Minibinder design against the thiol:disulfide interchange protein DsbD

Target, DsbD from Lacipirellulaceae (possibly a single domain of the protein): MPRWILCTLTLAVAPLAAQAQAPRLLPTVQPQATHAAIAPVGTTPAAPAPLFRHASIDAAWSATQQSGRPMLVYVTSDNCFYCKKMQIETLAQPQIARGVAAMTEPAIVNASQSPEMTKLLRVRAFPTTLVISSENRVIGKIEGFVEPTEFAERVWPVLRVAAETTTQQRRIAKQ

Starting design, a 69-residue minibinder: QEEEESFDLEEEGKRLAEKYGEEGEKIFEKIDKILRKNGASNSKFLFALLARRFLEEKGESPEDFFFDQ

This is the structural model for those sequences.
Amino acid sequence: MPRWILCTLTLAVAPLAAQAQAPRLLPTVQPQATHAAIAPVGTTPAAPAPLFRHASIDAAWSATQQSGRPMLVYVTSDNCFYCKKMQIETLAQPQIARGVAAMTEPAIVNASQSPEMTKLLRVRAFPTTLVISSENRVIGKIEGFVEPTEFAERVWPVLRVAAETTTQQRRIAKQ
Amino acid sequence: QEEEESFDLEEEGKRLAEKYGEEGEKIFEKIDKILRKNGASNSKFLFALLARRFLEEKGESPEDFFFDQ
């Protein structure tokens, strides 16, 4: 039973009854209101945030579980000239940034600050770009600096395949 | 802000044990040890990474655990 349909179910419960067709609001039943309201919907700022819009890899991972999009993980380290060069020359290219923002949940990991994460991801060079599916499989990996054209050539096909795979799995599950 | 469904490692361990019995318990013990050794017991992502690896080692489909419904 998916949790997201709970709200519709709850209304059926009220053994409230009889006497009160009158709207007897219980503060707590007041629609969970927390409602979806908490849904981030209400605050869509105009300009896109920086490319790595998630505060941590765990936040990006949670987003992949909601959206079905793969996570793009950019692994850097302190004092890394080519990591900065790639961010400026490749990842900041408008066409790259738009594609990454639209098709992935992007996260940045600094190996100097998170060595355990880097070790478990089996990253050995910097920068490294990983594409990790919503099933937590590494489906793409770029070690080192690449220019925008090569980044697109290596990354877009992987993202297309991931989208087709996710759609197919969901179709099978729902039929 | 303070109240978010936080990741609960013990709850995930219970899910593993409920679905896989003793094998699920053994998998959880391995994950728990690794995460605690690395100061990462609150990482949903690392739990998922390790659970996938260990379920696959046992010949199970990780999708059956993650998309259980």

The site has a hydrophobic centre made of target residues Ile57, Trp61, Met71, Met117, Leu120, Leu121 and Ile132. Around it lie the acidic Asp58 and Glu116, the basic Arg122, and a loop carrying Glu135, Asn136 and Arg137. The starting binder meets this surface mainly with helix 3, which begins at Lys44, with further contacts from helix 2, helix 4 and the loop before helix 3. All structures and binding outcomes described here are computed, not measured. Each round is built on the best design so far, called the baseline, and compared with it.

Round 1. Phe45Tyr is predicted to be tolerated, with about the same result as the starting design. Phe45, near the start of helix 3, packs against target Ile57, Trp61, Met71, Met117, Leu121, Ile132 and Asn136, and its backbone hydrogen bonds to Asp58 and Asn136. In a shifted pose, tyrosine keeps much of this and still hydrogen bonds to both residues, but leaves Met117 and Ile132 and packs on Asp58. The pocket seems able to take either aromatic ring, with no net benefit from the hydroxyl. The baseline keeps Phe45.

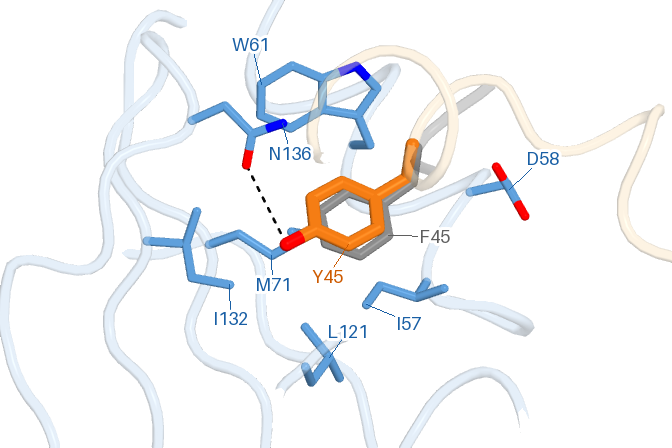
Phe45Tyr among target Ile57, Trp61, Met71, Leu121, Ile132 and Asn136, with the old side chain in gray, the new one in orange and target residues in blue. Only one of the repeated predictions is pictured each time, with dashes for its possible hydrogen bonds; the discussion ignores those that don't recur across predictions.

Round 2. Ser43Asp is predicted to be severely damaging. Ser43 sits in the loop just before helix 3 and hydrogen bonds to target Asp58. With aspartate there, the binder has no reliably modelled position on the target. A plausible cause is that a hydrogen bond donor gives way to a carboxylate, which would repel Asp58. Serine stays.

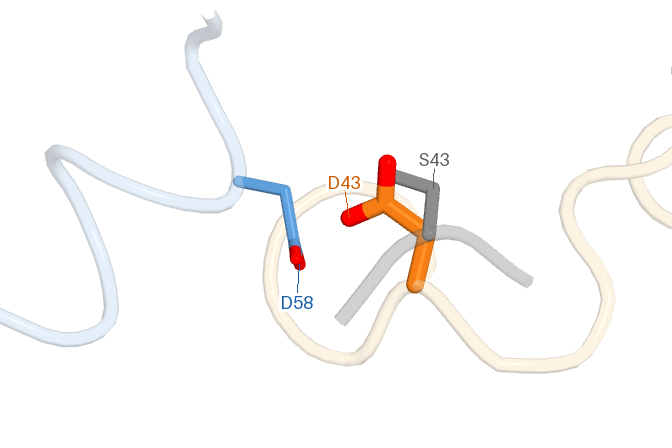
Ser43Asp and target Asp58.

Round 3. Ser43Asn gives a much poorer predicted binder. The serine hydrogen bond to target Asp58 is again given up, and no dependable complex emerges. Asparagine is neutral and can donate hydrogen bonds, so charge cannot be the whole story at this position. Both replacements are larger than serine, which suggests that its small size and hydroxyl geometry matter. The baseline is unchanged.

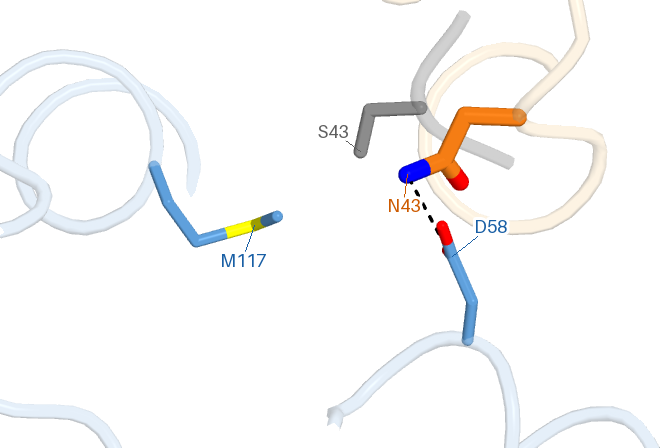
Ser43Asn with target Asp58 and Met117.

Round 4. Arg53Val is expected to reduce affinity. From helix 3, Arg53 hydrogen bonds to the backbone of target Leu120 and packs along Arg122, despite their shared positive charge. Valine makes no lasting contact with the target, and the pose moves. The reach and hydrogen bonding of arginine appear to be worth more than any relief from repulsion, and Arg53 is retained.

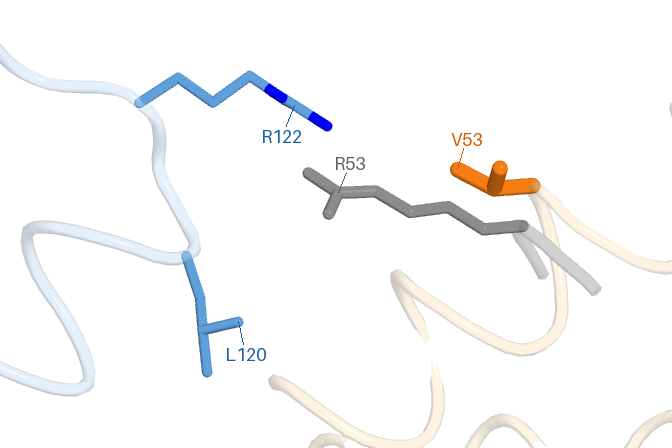
Arg53Val beside target Leu120 and Arg122.

Round 5. Leu49Glu is a predicted loss. Leu49, in the middle of helix 3, rests against target Leu120 and Asn136, whereas the glutamate variant cannot be placed with confidence. A charge at the rim of the hydrophobic centre would probably have to shed water without finding a partner. Leucine remains in the baseline.

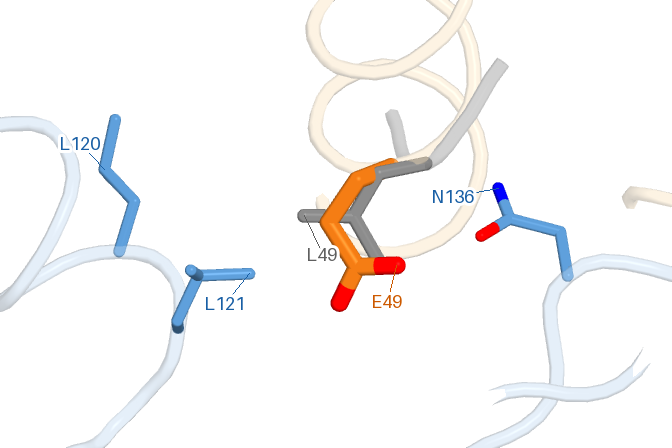
Leu49Glu near target Leu120, Leu121 and Asn136.

Round 6. Gln69Ser is predicted to leave binding essentially unchanged. This is the binder's C-terminal residue, and neither side chain holds a contact with the target. The pose adjusts and binder Lys44 comes to pack on target Trp61, without evident benefit. A neutral result suits a swap of polar residues outside the interface, and the substitution is not carried forward.

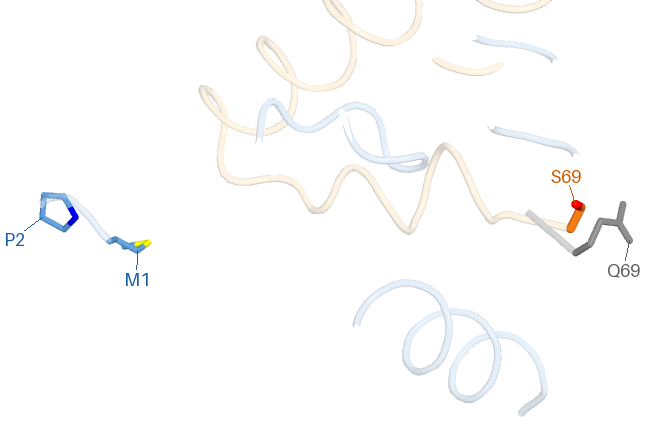
Gln69Ser with target Met1 and Pro2.

Round 7. Lys44Pro is a large predicted gain. Lys44, the first residue of helix 3, engages the target only through a backbone hydrogen bond to Asp58. Proline has no backbone NH to offer, and instead packs its ring against Asp58 and Trp61. The pose shifts, costing the packing of binder Phe45 on target Asn136 and the salt bridge from binder Glu56 to target Arg137. Proline is well suited to the first turn of a helix, so it may stiffen this segment as well as giving the tryptophan a compact nonpolar neighbour. This design becomes the baseline.

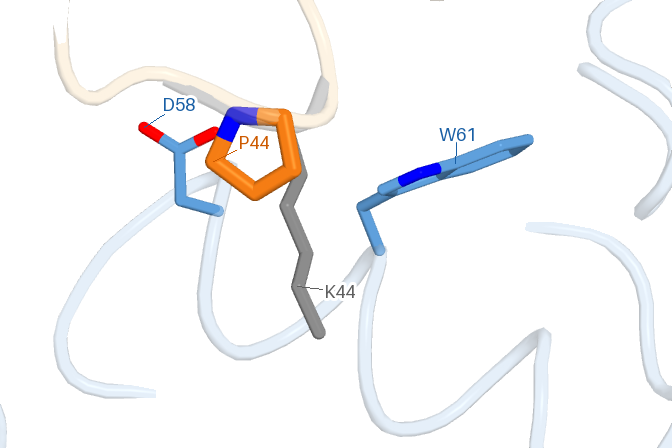
Lys44Pro with target Asp58 and Trp61, the old binder being laid onto the new pose.

Round 8. Leu9Ile/Asn38Val/Glu60Leu is predicted to improve binding. Only position 38, in helix 2, touches the target, and valine packs on Glu116 as asparagine did. Position 9 in helix 1 and position 60 in a loop stay clear of the interface before and after. The pose shifts, but the contacts offer no clear explanation, and no single substitution can be credited. All three enter the baseline.

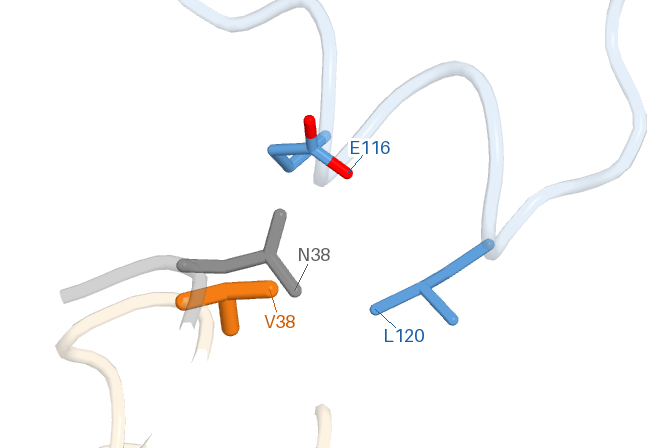
Asn38Val with target Glu116 and Leu120.

Round 9. Arg52Tyr is predicted to impair binding greatly. In the baseline, Arg52 of helix 3 hydrogen bonds to the backbone of target Glu135 and Asn136 and packs on Glu135 and the like-charged Arg137. Tyrosine packs on all three but keeps only the hydrogen bond to Glu135. As the pose moves, binder Phe45 leaves target Met117, and binder Phe66 leaves Glu135 and Asn136. Binder Ile34 gains contact with target Leu120, and binder Glu56 and Glu63 form salt bridges to Arg137, but these evidently do not compensate. A flexible side chain with several donors seems to fit this loop better than a rigid ring, and Arg52 stays.

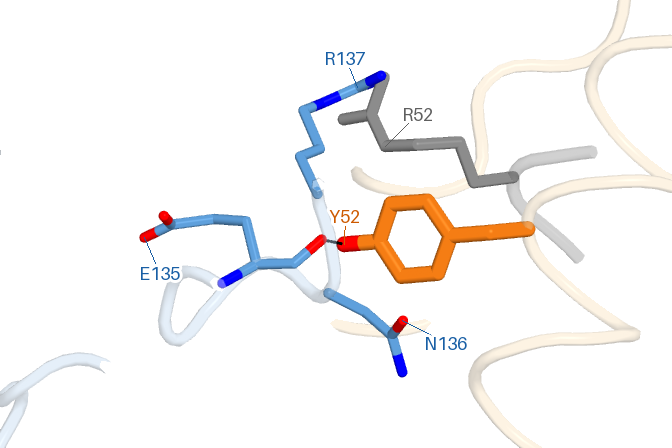
Arg52Tyr against target Glu135, Asn136 and Arg137.

Round 10. Ser43Arg/Phe45Leu/Arg52Tyr yields a far poorer predicted binder. The substitutions alter the hydrogen bond to target Asp58, the aromatic ring in the hydrophobic centre and the contact with the Glu135 loop, and no trustworthy pose results. Arg52Tyr is already a large predicted loss alone, so the effects of the other two cannot be separated out. None is kept.

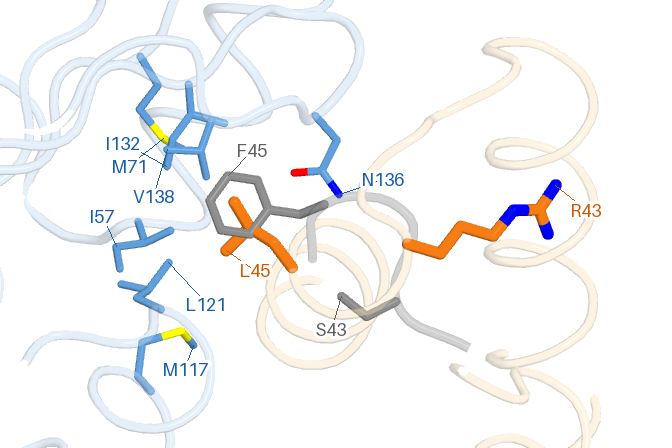
Phe45Leu and Ser43Arg with target Ile57, Met71, Met117, Leu121, Ile132 and Asn136.

Round 11. Glu18Lys/Val38Asn/Pro44Lys is expected to reduce affinity. Position 18, in helix 1, is away from the target with either charge, and Asn38 packs on target Glu116 as valine does. Lys44 restores the backbone hydrogen bond to Asp58 and touches Trp61, but lacks the proline's packing on Asp58. The pose shifts, and binder Leu49 packs on target Asn136. Given round 7, removing the proline is a likely contributor, although this round does not isolate it. The baseline stands.

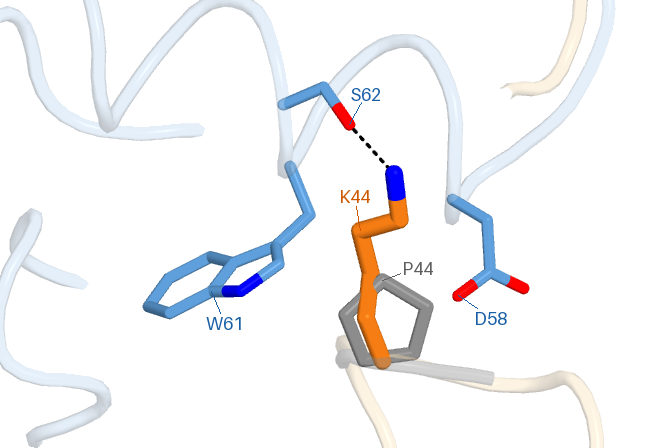
Pro44Lys with target Asp58, Trp61 and Ser62.

Round 12. Arg53Asn is a large predicted loss. The hydrogen bond to the backbone of target Leu120 and the packing on Arg122 both disappear, the pose changes, and asparagine finds no stable partner. Since a short polar residue fares poorly here, as the short nonpolar valine does, the position probably needs length to reach the target. Arginine is kept.

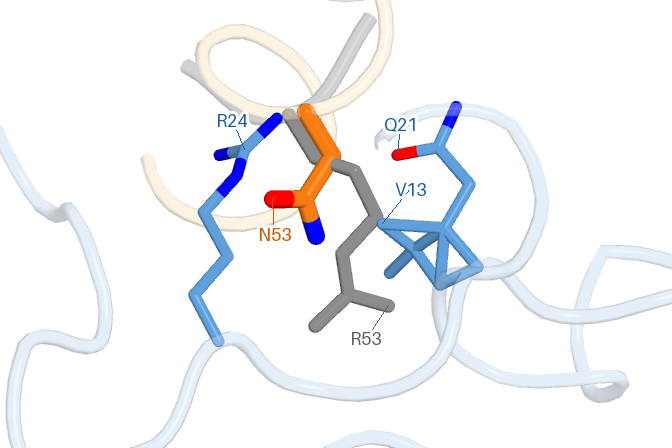
Arg53Asn with target Val13, Gln21 and Arg24, the old binder being laid onto the new pose.

Round 13. Leu49Lys is predicted to be highly damaging. In the current baseline Leu49 only grazes target Leu120, Leu121 and Asn136, yet the lysine variant has no well-defined binding mode. With both charge signs now disfavoured, the likely problem is placing any charge beside the hydrophobic centre, even where direct contact is light. Leu49 stays.

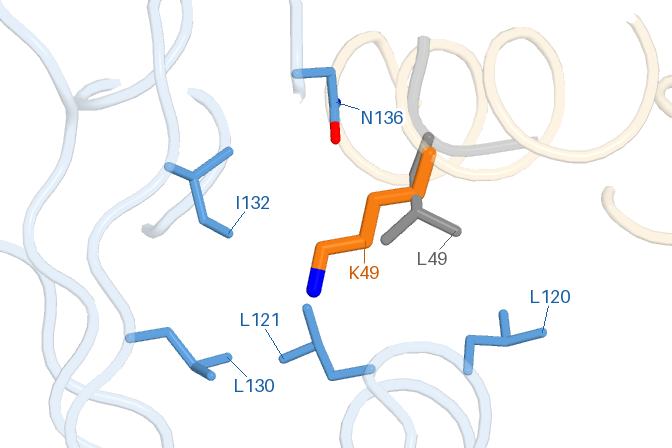
Leu49Lys with target Leu120, Leu121, Leu130, Ile132 and Asn136, the variant being laid onto the earlier design's pose.

Round 14. Ala48Val/Leu49Val/Asp68Tyr is predicted to impair binding. Val48 packs on target Trp61 and Asn136 as alanine does, Val49 brushes the same residues as leucine, and position 68 in the tail remains out of contact. The pose moves, however: binder Pro44 loses target Trp61, and binder Phe45 loses Met117 and its backbone hydrogen bond to Asn136, while binder Glu63 gains a salt bridge to Arg137. Two β-branched residues may fit poorly in helix 3 and unseat its first turn, though the individual effects are unresolved. The set is dropped.

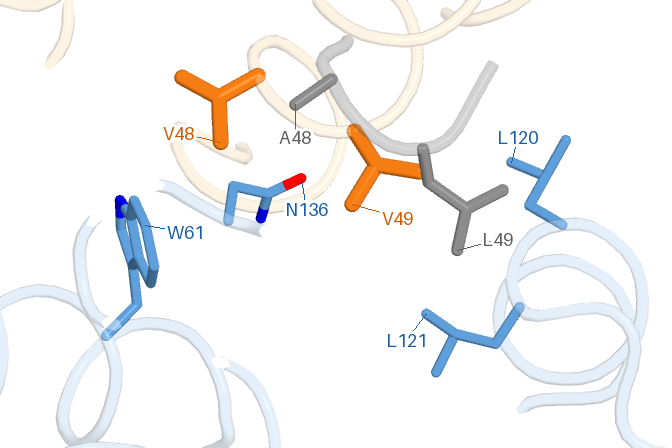
Ala48Val and Leu49Val with target Trp61, Leu120, Leu121 and Asn136.

Round 15. Pro44Lys by itself gives a poorer predicted binder. Lysine regains the backbone hydrogen bond to target Asp58 and still contacts Trp61, but no longer packs on Asp58. This isolates the reversal included in round 11, and suggests that the rigidity and fit of the proline ring outweigh that hydrogen bond. Pro44 remains.

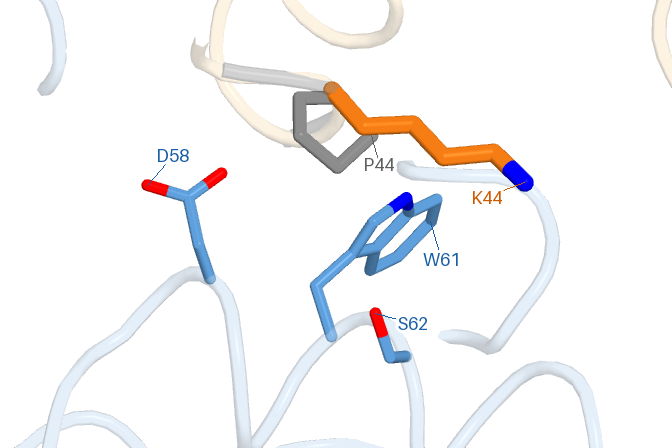
Pro44Lys beside target Asp58, Trp61 and Ser62.

Round 16. Ala40Tyr is expected to enhance affinity. Ala40, in the loop between helices 2 and 3, makes no sustained contact with the target, whereas tyrosine reaches across to pack on Glu116 and Met117. The pose adjusts, and binder Glu63 forms a salt bridge with target Arg137. Tyrosine plausibly suits this boundary because its ring can cover nonpolar surface while its hydroxyl tolerates polar surroundings. The substitution joins the baseline.

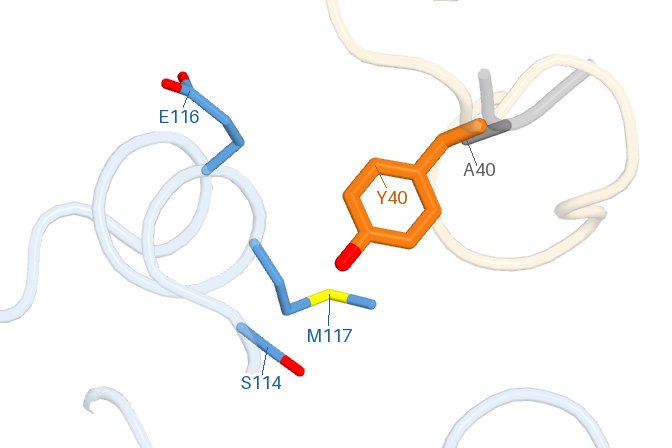
Ala40Tyr with target Ser114, Glu116 and Met117.

The best design overall carries Leu9Ile/Asn38Val/Ala40Tyr/Lys44Pro/Glu60Leu. It is a far better predicted binder than the starting design, and its interface is modelled with confidence.

Final sequence: QEEEESFDIEEEGKRLAEKYGEEGEKIFEKIDKILRKVGYSNSPFLFALLARRFLEEKGLSPEDFFFDQ

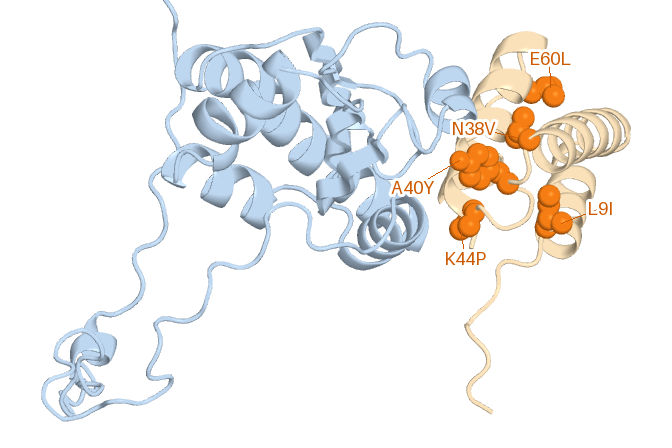
The whole final complex, with the target in pale blue, the binder in pale orange and side chains that differ from the start as orange spheres.

Against this target, the predictions favor an interface built around the start of binder helix 3. Ser43 supplies a small hydroxyl to target Asp58, Pro44 lays its ring on Asp58 and Trp61, and an aromatic residue at 45, phenylalanine or tyrosine, fills the hydrophobic centre. Binder Leu46 and Ala48 pack alongside, although neither is tested alone. At the edges, the predictions favor long hydrogen bond donors, with Arg52 reaching the target backbone at Glu135 and Arg53 at Leu120, even though both lie near target arginines. Binder Tyr40 extends the packing over Glu116 and Met117, and helix 4 contributes Glu63, Phe66 and Phe67 along the Glu135 to Arg137 loop. The predictions argue against larger residues at 43, either charge at 49, tyrosine at 52, short side chains at 53 and lysine in place of Pro44. They also disfavor trading packing in the hydrophobic centre for salt bridges at the rim.